User: The target surface here sets a mixed chemical problem. Greasy side chains (Met1, Ile2, Ile3, Val17) lie beside exposed backbone that wants hydrogen-bond partners, with the aromatic rings of Tyr20 and Trp23 and the positive charge of Lys108 close by. A binder has to cover the grease without leaving the polar groups unsatisfied. The target is a MaoC family dehydratase from an unclassified Chryseobacterium, possibly just one domain of it, and the binder is a nanobody.
Target sequence: MIIINNFNEYKSLEGQVLGYSAWHLIDQDQIDRFANATLDNQWIHTDQEKAEREGPFKSTIAHGYLTLSLIPYLWKQIADVRNVKMEINYGIENLKFGEAVLVNSAVKLKATVKSVIDLRGTIKVIVEAQLLIKDRTKPAYIGDVIFLYHFL
Starting nanobody sequence: QVQLQESGGGLVQAGGSLRLSCAASGRIFSFYPMGWFRQAPGKEREFVAAVSSDGKSTYYADSVKGRFTISRDNAKNTVFLQMNSLKPEDTAVYYCAGSLSVEPEVDEEEYDYWGKGTQVTVSS

Co-folded model of the target and the binder:
């Protein structure tokens, strides 16, 4: 876990791969809980027998948005941004979903610092988020996550 | 941009000891797990040992457990491999490796930075 204490330290990481999270297993219980919380109970996510019999993957799959929603958890494993008065999850841009994440797949976040800009005391950071799937060559998604910071 | 440089290799008699050092430069070394790998002639590169970024967790291949000790000094940006009770089978090029993963792993594909290697030769 890299420690980032201020703007200058963050700026020095611009253009670099910051790190990879641990592997995280996505099991059926997590999928079912997300389905219930989001009211997205489509059979491809929740009905193991039907997904095996009739589905294109012969397995249930995680929601694309479930895999995206893991970013705050996985990001905290990679970076500890300190001396922060304010931090805002400002947006996500240019997100493209790729490979389906089958139940019981392991995923990890690859974070690359694309841009660190001081906008008159508000620090805008763009992090490229790529979710890797264990034993697969193509990611579950690639996109840009935008954080705003005020440092102390 | 971590650069890794191994030292301390050489020729040693069986039963002897060597200490390998790996100096890291220009980077935030203390935030990364580090490891040692080795490659004997005609063999694939294999895991030897790994240490967590804070130095508190260590992992060893079964073939070296009890004989080798990995450690790190984050103030000096240095990782060490103390090799005791050396055997001819320990003869290899030893590589220092660094990972951008939050946890040390045994698989070489999880390591992002590699040194050039140092030769260790154990004579019988």
How does the starting nanobody meet that surface?

Model: It uses two loops, CDR1 and CDR3, with residues numbered sequentially along the chain. In CDR1, the binder's Phe31 covers the target's Met1, Ile2 and Ile3, and Ile28 also touches Ile2. In CDR3, Leu100 sits against the target's Val17 and Tyr20, while Val102 lies over Ser21, Ala22, Gln77 and Ile78. Both residues also pair backbone to backbone with Tyr20. The binder's Glu103 rests on Ala22, and its Glu110 forms a salt bridge with the target's Lys108. All structures and binding outcomes discussed here are computer estimates drawn from predicted interfaces; none has been measured.

User: Take Phe31 to Tyr, in CDR1. What does that mutation do?

Model: With Phe31 to Tyr, the mutant is predicted to bind more tightly, so Tyr31 is carried forward. The new ring still covers the target's Met1, Ile2 and Ile3, and the binder's backbone at 31 now hydrogen-bonds with the backbone of Met1. Nearby, the binder's Arg27 side chain gains a hydrogen bond to the backbone of the target's Val17. Tyrosine probably suits this spot because it stays aromatic while adding a polar group at the edge of a mixed surface.

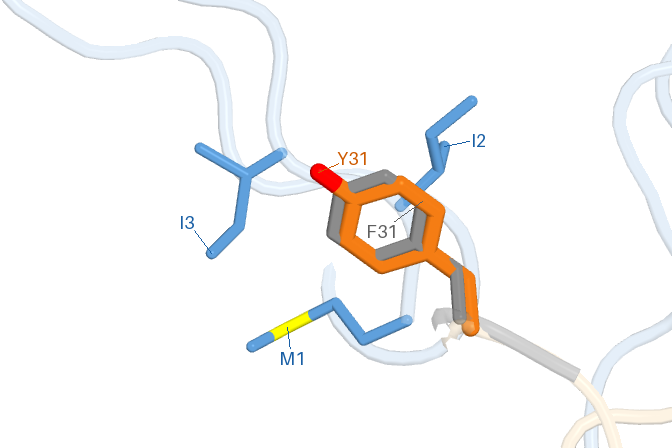
Phe31 to Tyr beside the target's Met1, Ile2 and Ile3, with the old side chain in gray, the new one in orange and the target's residues in blue. Throughout, dashed lines are the polar contacts of just the one model drawn; the discussion ignores those that don't recur across predictions.

User: Now three together on the current lead: Tyr32 to Gly in CDR1, with Glu103 to Tyr and Glu105 to Leu in CDR3?

Model: The modelled interface of the Tyr32 to Gly, Glu103 to Tyr, Glu105 to Leu mutant deteriorates sharply, and the lead stands. In the lead, the Tyr32 side chain hydrogen-bonds to the backbone of the target's Leu18, Glu103 rests on Ala22, and Glu105 only grazes Trp23. The prediction gives no reliable placement for the mutant, so its new contacts can't be read. Glycine has no side chain to replace tyrosine's hydrogen bond, which may contribute, but the three mutations can't be separated here.

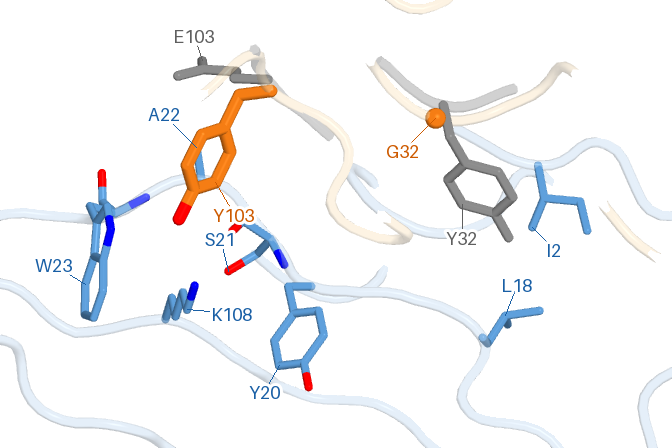
Tyr32 to Gly and Glu103 to Tyr, laid onto the earlier design's position, near the target's Leu18, Ala22 and Trp23.

User: And Arg27 to Thr, Tyr31 to Gly and Leu100 to Gln together?

Model: Arg27 to Thr, Tyr31 to Gly and Leu100 to Gln give a mutant predicted to bind far more weakly; none is kept. The three lead residues hold the target's Val17 backbone, the Met1 to Ile3 patch, and Val17 with Tyr20, respectively. No trustworthy arrangement emerges for the mutant. A likely factor is lost hydrophobic cover, since glycine removes a ring and glutamine puts a polar group where leucine was, though the blame can't be divided.

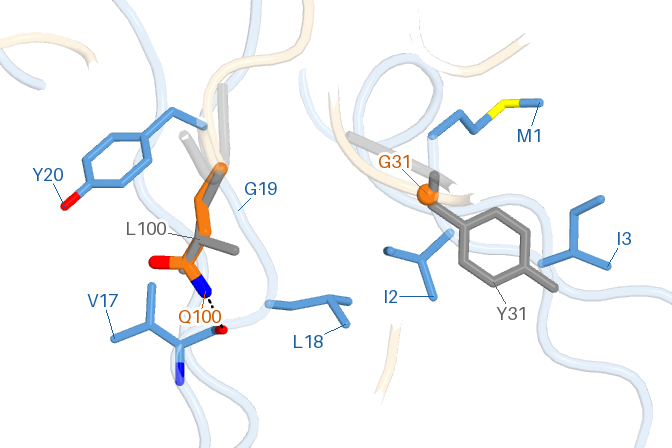
Tyr31 to Gly and Leu100 to Gln near the target's Met1, Ile2, Ile3, Val17 and Tyr20.

User: Suppose those same positions stay large: Arg27 to Tyr, Tyr31 to Phe, Leu100 to Trp?

Model: The Arg27 to Tyr, Tyr31 to Phe, Leu100 to Trp mutant is also predicted to bind far more weakly, and the lead is unchanged. Again the model can't place the binder with confidence, so which contacts survive is unknown. Tryptophan is much bulkier than leucine and may not fit against the target's Val17 and Tyr20, but this mutant doesn't isolate that effect.

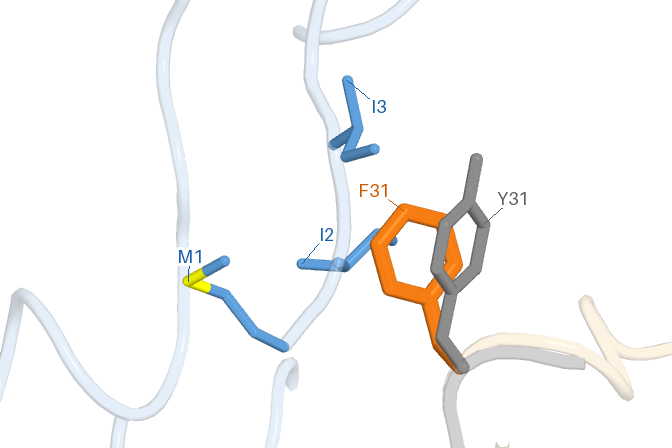
Tyr31 to Phe, laid onto the earlier design's position, beside the target's Met1, Ile2 and Ile3.

User: What about a single mutation in CDR3, Ser101 to Met?

Model: Ser101 to Met leaves the predicted binding essentially where it was, so the lead keeps Ser101. The serine makes only slight contact with the target's Tyr20 and Lys108, whereas methionine lies firmly against both. The longer, greasier side chain explains the added contact, but the contacts don't show why it brings no gain.

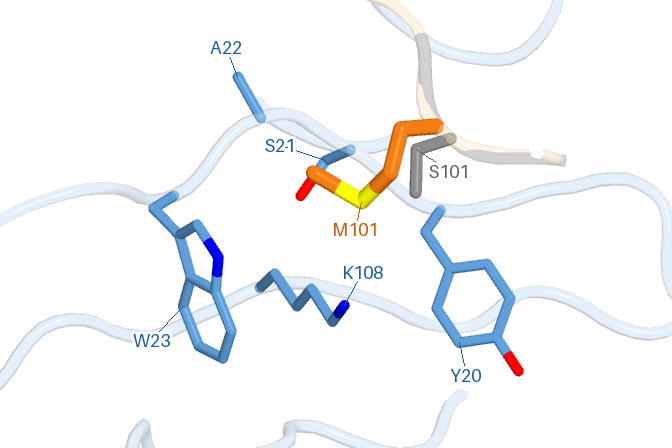
Ser101 to Met near the target's Tyr20 and Lys108.

User: Try Tyr31 to His, Ser101 to Ile and Glu103 to Gln as a set.

Model: For Tyr31 to His, Ser101 to Ile and Glu103 to Gln, the modelled interface collapses, and nothing carries over. The lead's Tyr31 covers the target's Met1, Ile2 and Ile3, Ser101 adds little, and Glu103 rests on Ala22. The mutant has no dependable predicted position. Histidine is smaller and more polar than tyrosine, so it may cover the greasy patch less well, but the other two changes could matter as much.

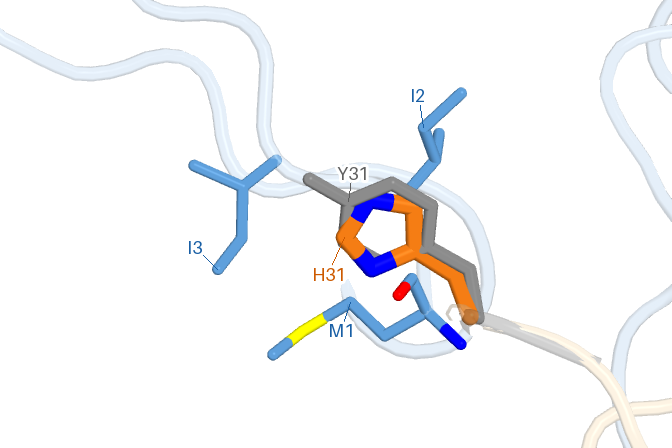
Tyr31 to His beside the target's Met1, Ile2 and Ile3.

User: And Val102 to Pro alone?

Model: Val102 to Pro is predicted to bind more weakly, and Val102 stays in the lead. Proline still touches the target's Ser21 and Ala22 but loses Ile78 and the backbone pairing with Tyr20, probably because proline has no backbone N–H to offer. The binder's Asp112 gains a hydrogen bond to Tyr20, yet Arg27 lets go of the Val17 backbone and Glu103 leaves Ala22.

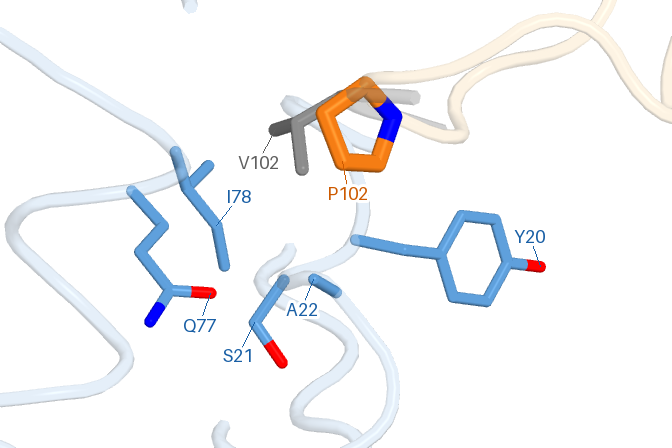
Val102 to Pro near the target's Tyr20, Ser21, Ala22 and Ile78.

User: How does Arg27 to Val fare on its own?

Model: The modelled interface deteriorates with Arg27 to Val, so the arginine remains. Its side chain hydrogen-bonds to the backbone of the target's Val17; the valine makes no lasting contact with the target. Valine's side chain is short and can't hydrogen-bond, which fits the loss.

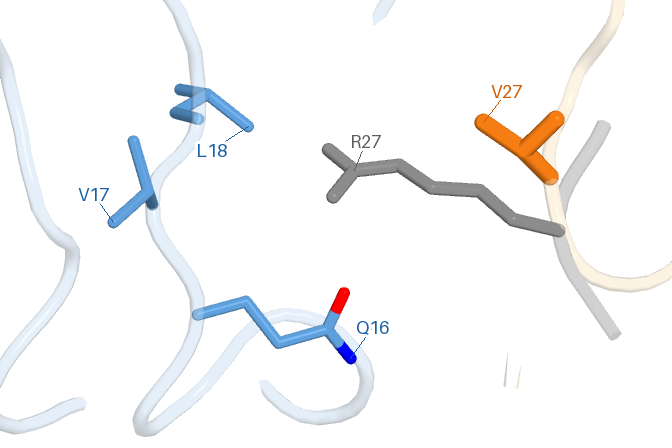
Arg27 to Val near the target's Gln16, Val17 and Leu18.

User: Next, Tyr31 to Met, Tyr32 to Trp and Leu100 to Val, all hydrophobic replacements?

Model: Tyr31 to Met, Tyr32 to Trp and Leu100 to Val together are predicted to weaken binding severely, and the lead holds. They replace the cover over the target's Met1 to Ile3, the side-chain hydrogen bond to the Leu18 backbone, and the leucine against Val17 and Tyr20. The model offers no believable placement. Greasiness alone is apparently not enough, and differences in size and shape may be to blame, but no one mutation can be singled out.

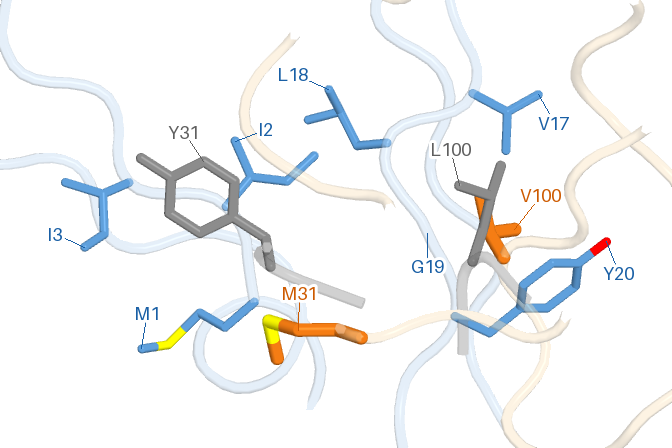
Tyr31 to Met and Leu100 to Val near the target's Met1, Ile2, Ile3, Val17 and Tyr20.

User: Combine Ile28 to Val with Ser101 to Met and Val102 to Pro. What then?

Model: The Ile28 to Val, Ser101 to Met, Val102 to Pro mutant is predicted to bind more tightly, and all three mutations enter the lead. Position 28 has no lasting target contact before or after. Met101 lies against the target's Tyr20 and Lys108, while Pro102 keeps Ser21 and Ala22 but again gives up Ile78 and the backbone bond to Tyr20. Glu103 leaves Ala22. In return, the binder's Glu110 hydrogen-bonds to Trp23 and Asp112 to Tyr20. Unlike with proline alone, Arg27 keeps its hold on Val17. These contacts may repay what proline costs, but the gain belongs to the set.

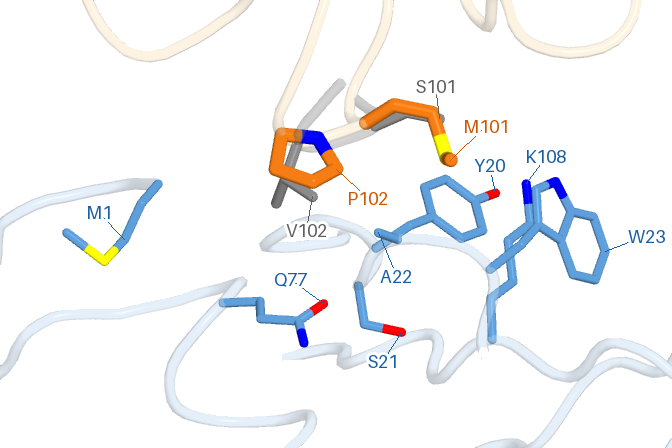
Ser101 to Met and Val102 to Pro near the target's Tyr20, Ser21, Ala22, Trp23 and Lys108.

User: On that new lead, Ser30 to Lys, Ser99 to Thr and Glu109 to Ser?

Model: With Ser30 to Lys, Ser99 to Thr and Glu109 to Ser, the modelled interface improves, and all three are carried forward. None of these positions has a steady contact with the target, before or after. The one recorded gain is indirect: the binder's Met101 now also reaches the target's Ala22. The contacts don't explain the improvement further, or say which mutation matters.

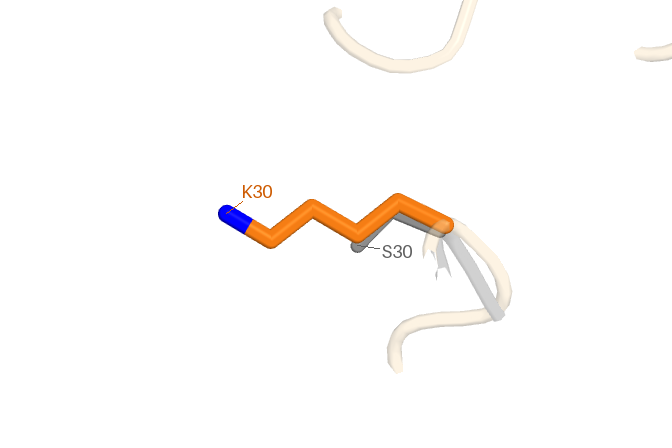
Ser30 to Lys, with no target residue close enough to be drawn.

User: Now Tyr32 to Pro by itself?

Model: Tyr32 to Pro is predicted to bind far more weakly, so Tyr32 stays. Its side-chain hydrogen bond to the target's Leu18 backbone disappears, and proline finds no steady contact instead. The binder also moves on the target: Arg27 loses Val17, and Tyr31 loses both its backbone bond and its packing with Met1. Proline can't replace tyrosine's polar hydroxyl, and its rigidity may also disturb the loop.

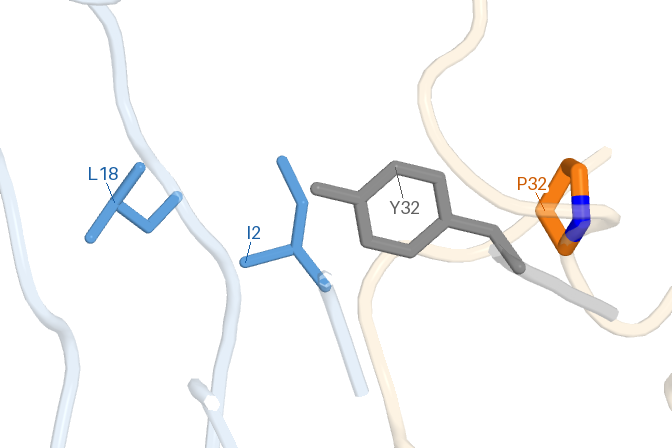
Tyr32 to Pro near the target's Ile2 and Leu18.

User: Would a polar replacement do, Tyr32 to Asp?

Model: Tyr32 to Asp also brings a large predicted loss of binding, and the lead is unchanged. Aspartate makes no lasting target contact, and the neighbouring Tyr31 loses its backbone bond with Met1. Being polar is evidently not sufficient; aspartate is much smaller than tyrosine and charged, so it probably can't stand in for it.

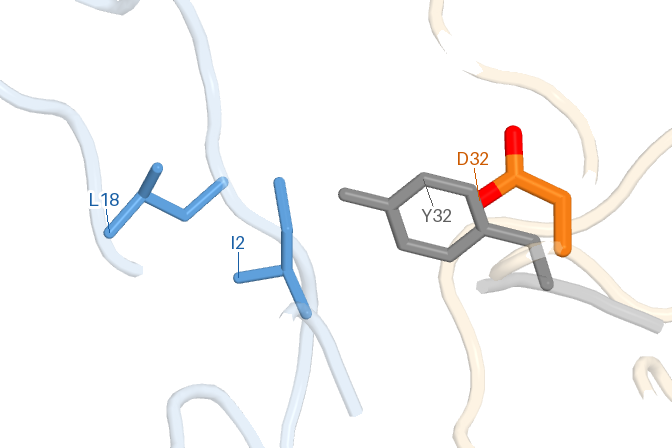
Tyr32 to Asp near the target's Ile2 and Leu18.

User: And Tyr31 back to Phe, this time alone?

Model: Tyr31 to Phe is predicted to bind more weakly, so the tyrosine is retained. Phenylalanine keeps the packing on the target's Met1, Ile2 and Ile3 and the backbone bond with Met1, while Arg27 gains a hydrogen bond to Gln16. The listed contacts therefore don't account for the loss. The missing hydroxyl is the only chemical difference, so it presumably helps in some way they don't capture.

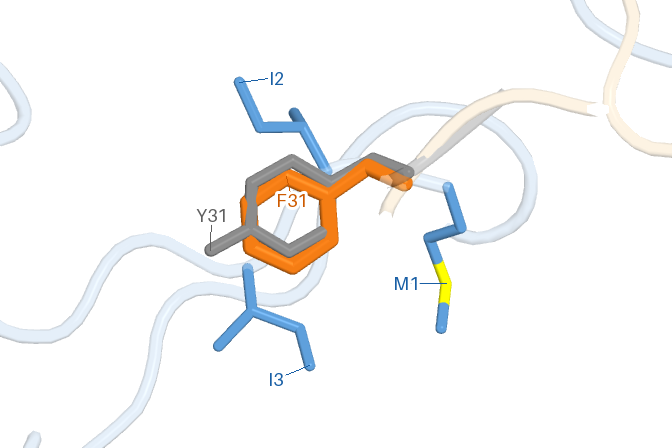
Tyr31 to Phe beside the target's Met1, Ile2 and Ile3.

User: What of Leu100 to Ile, Met101 to Arg and Pro102 to Ile?

Model: The Leu100 to Ile, Met101 to Arg, Pro102 to Ile mutant shows a drastically worse modelled interface, and none of it is adopted. In the lead, Leu100 covers the target's Val17, Gly19 and Tyr20, Met101 touches Tyr20, Ala22 and Lys108, and Pro102 sits on Ser21 and Ala22. The mutant can't be placed reliably. Arginine would bring positive charge towards Lys108, a plausible source of repulsion, but the other two changes are not excluded.

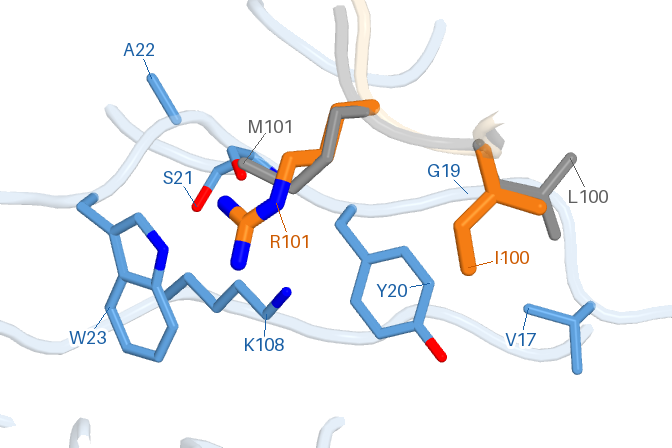
Leu100 to Ile and Met101 to Arg, laid onto the earlier design's position, near the target's Val17, Tyr20, Ala22 and Lys108.

User: So which design comes out best overall?

Model: The best is the lead that already carries Ile28 to Val, Ser30 to Lys, Phe31 to Tyr, Ser99 to Thr, Ser101 to Met, Val102 to Pro and Glu109 to Ser. It is predicted to bind far more tightly than the starting nanobody, with moderate confidence in its modelled interface.
Best design sequence: QVQLQESGGGLVQAGGSLRLSCAASGRVFKYYPMGWFRQAPGKEREFVAAVSSDGKSTYYADSVKGRFTISRDNAKNTVFLQMNSLKPEDTAVYYCAGTLMPEPEVDESEYDYWGKGTQVTVSS

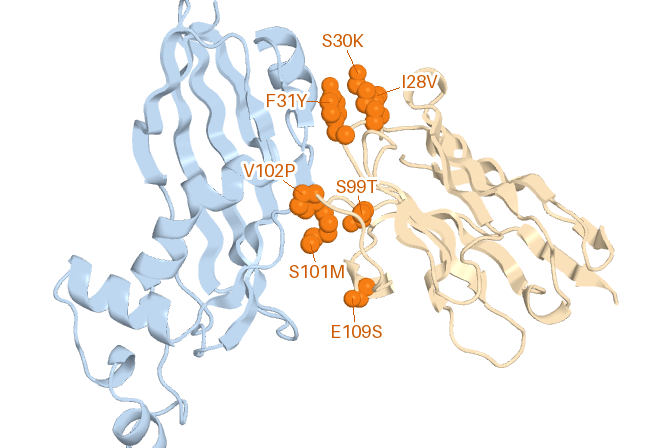
The whole complex, with the target in pale blue, the binder in pale orange and the side chains that differ from the start as orange spheres.

User: What does this target want from a binder, then?

Model: In CDR1, the predictions favor tyrosine at 31, an aromatic cover for the target's Met1, Ile2 and Ile3; phenylalanine is close but weaker. They favor tyrosine at 32 even more clearly, for its side-chain hydrogen bond to the Leu18 backbone, and proline or aspartate there should be avoided. Arginine at 27 is worth keeping for its bond to the Val17 backbone, since valine alone costs binding.

In CDR3, leucine at 100 suits the surface around Val17, Gly19 and Tyr20. Every mutant that replaces it does badly, but always with other changes, so its own importance is likely rather than shown. Methionine at 101 adds contact with Tyr20, Ala22 and Lys108; alone it is neutral, and arginine or isoleucine appears only in failing sets. Proline at 102 is favored only in company, because alone it weakens predicted binding. An acid at 110 makes sense opposite Lys108, though no mutant tests it.

The broader lesson is to match grease with well-fitted grease, keep the side chains that satisfy exposed backbone, and judge a mutation in its context: the same proline hurts in one setting and belongs to an improved set in another.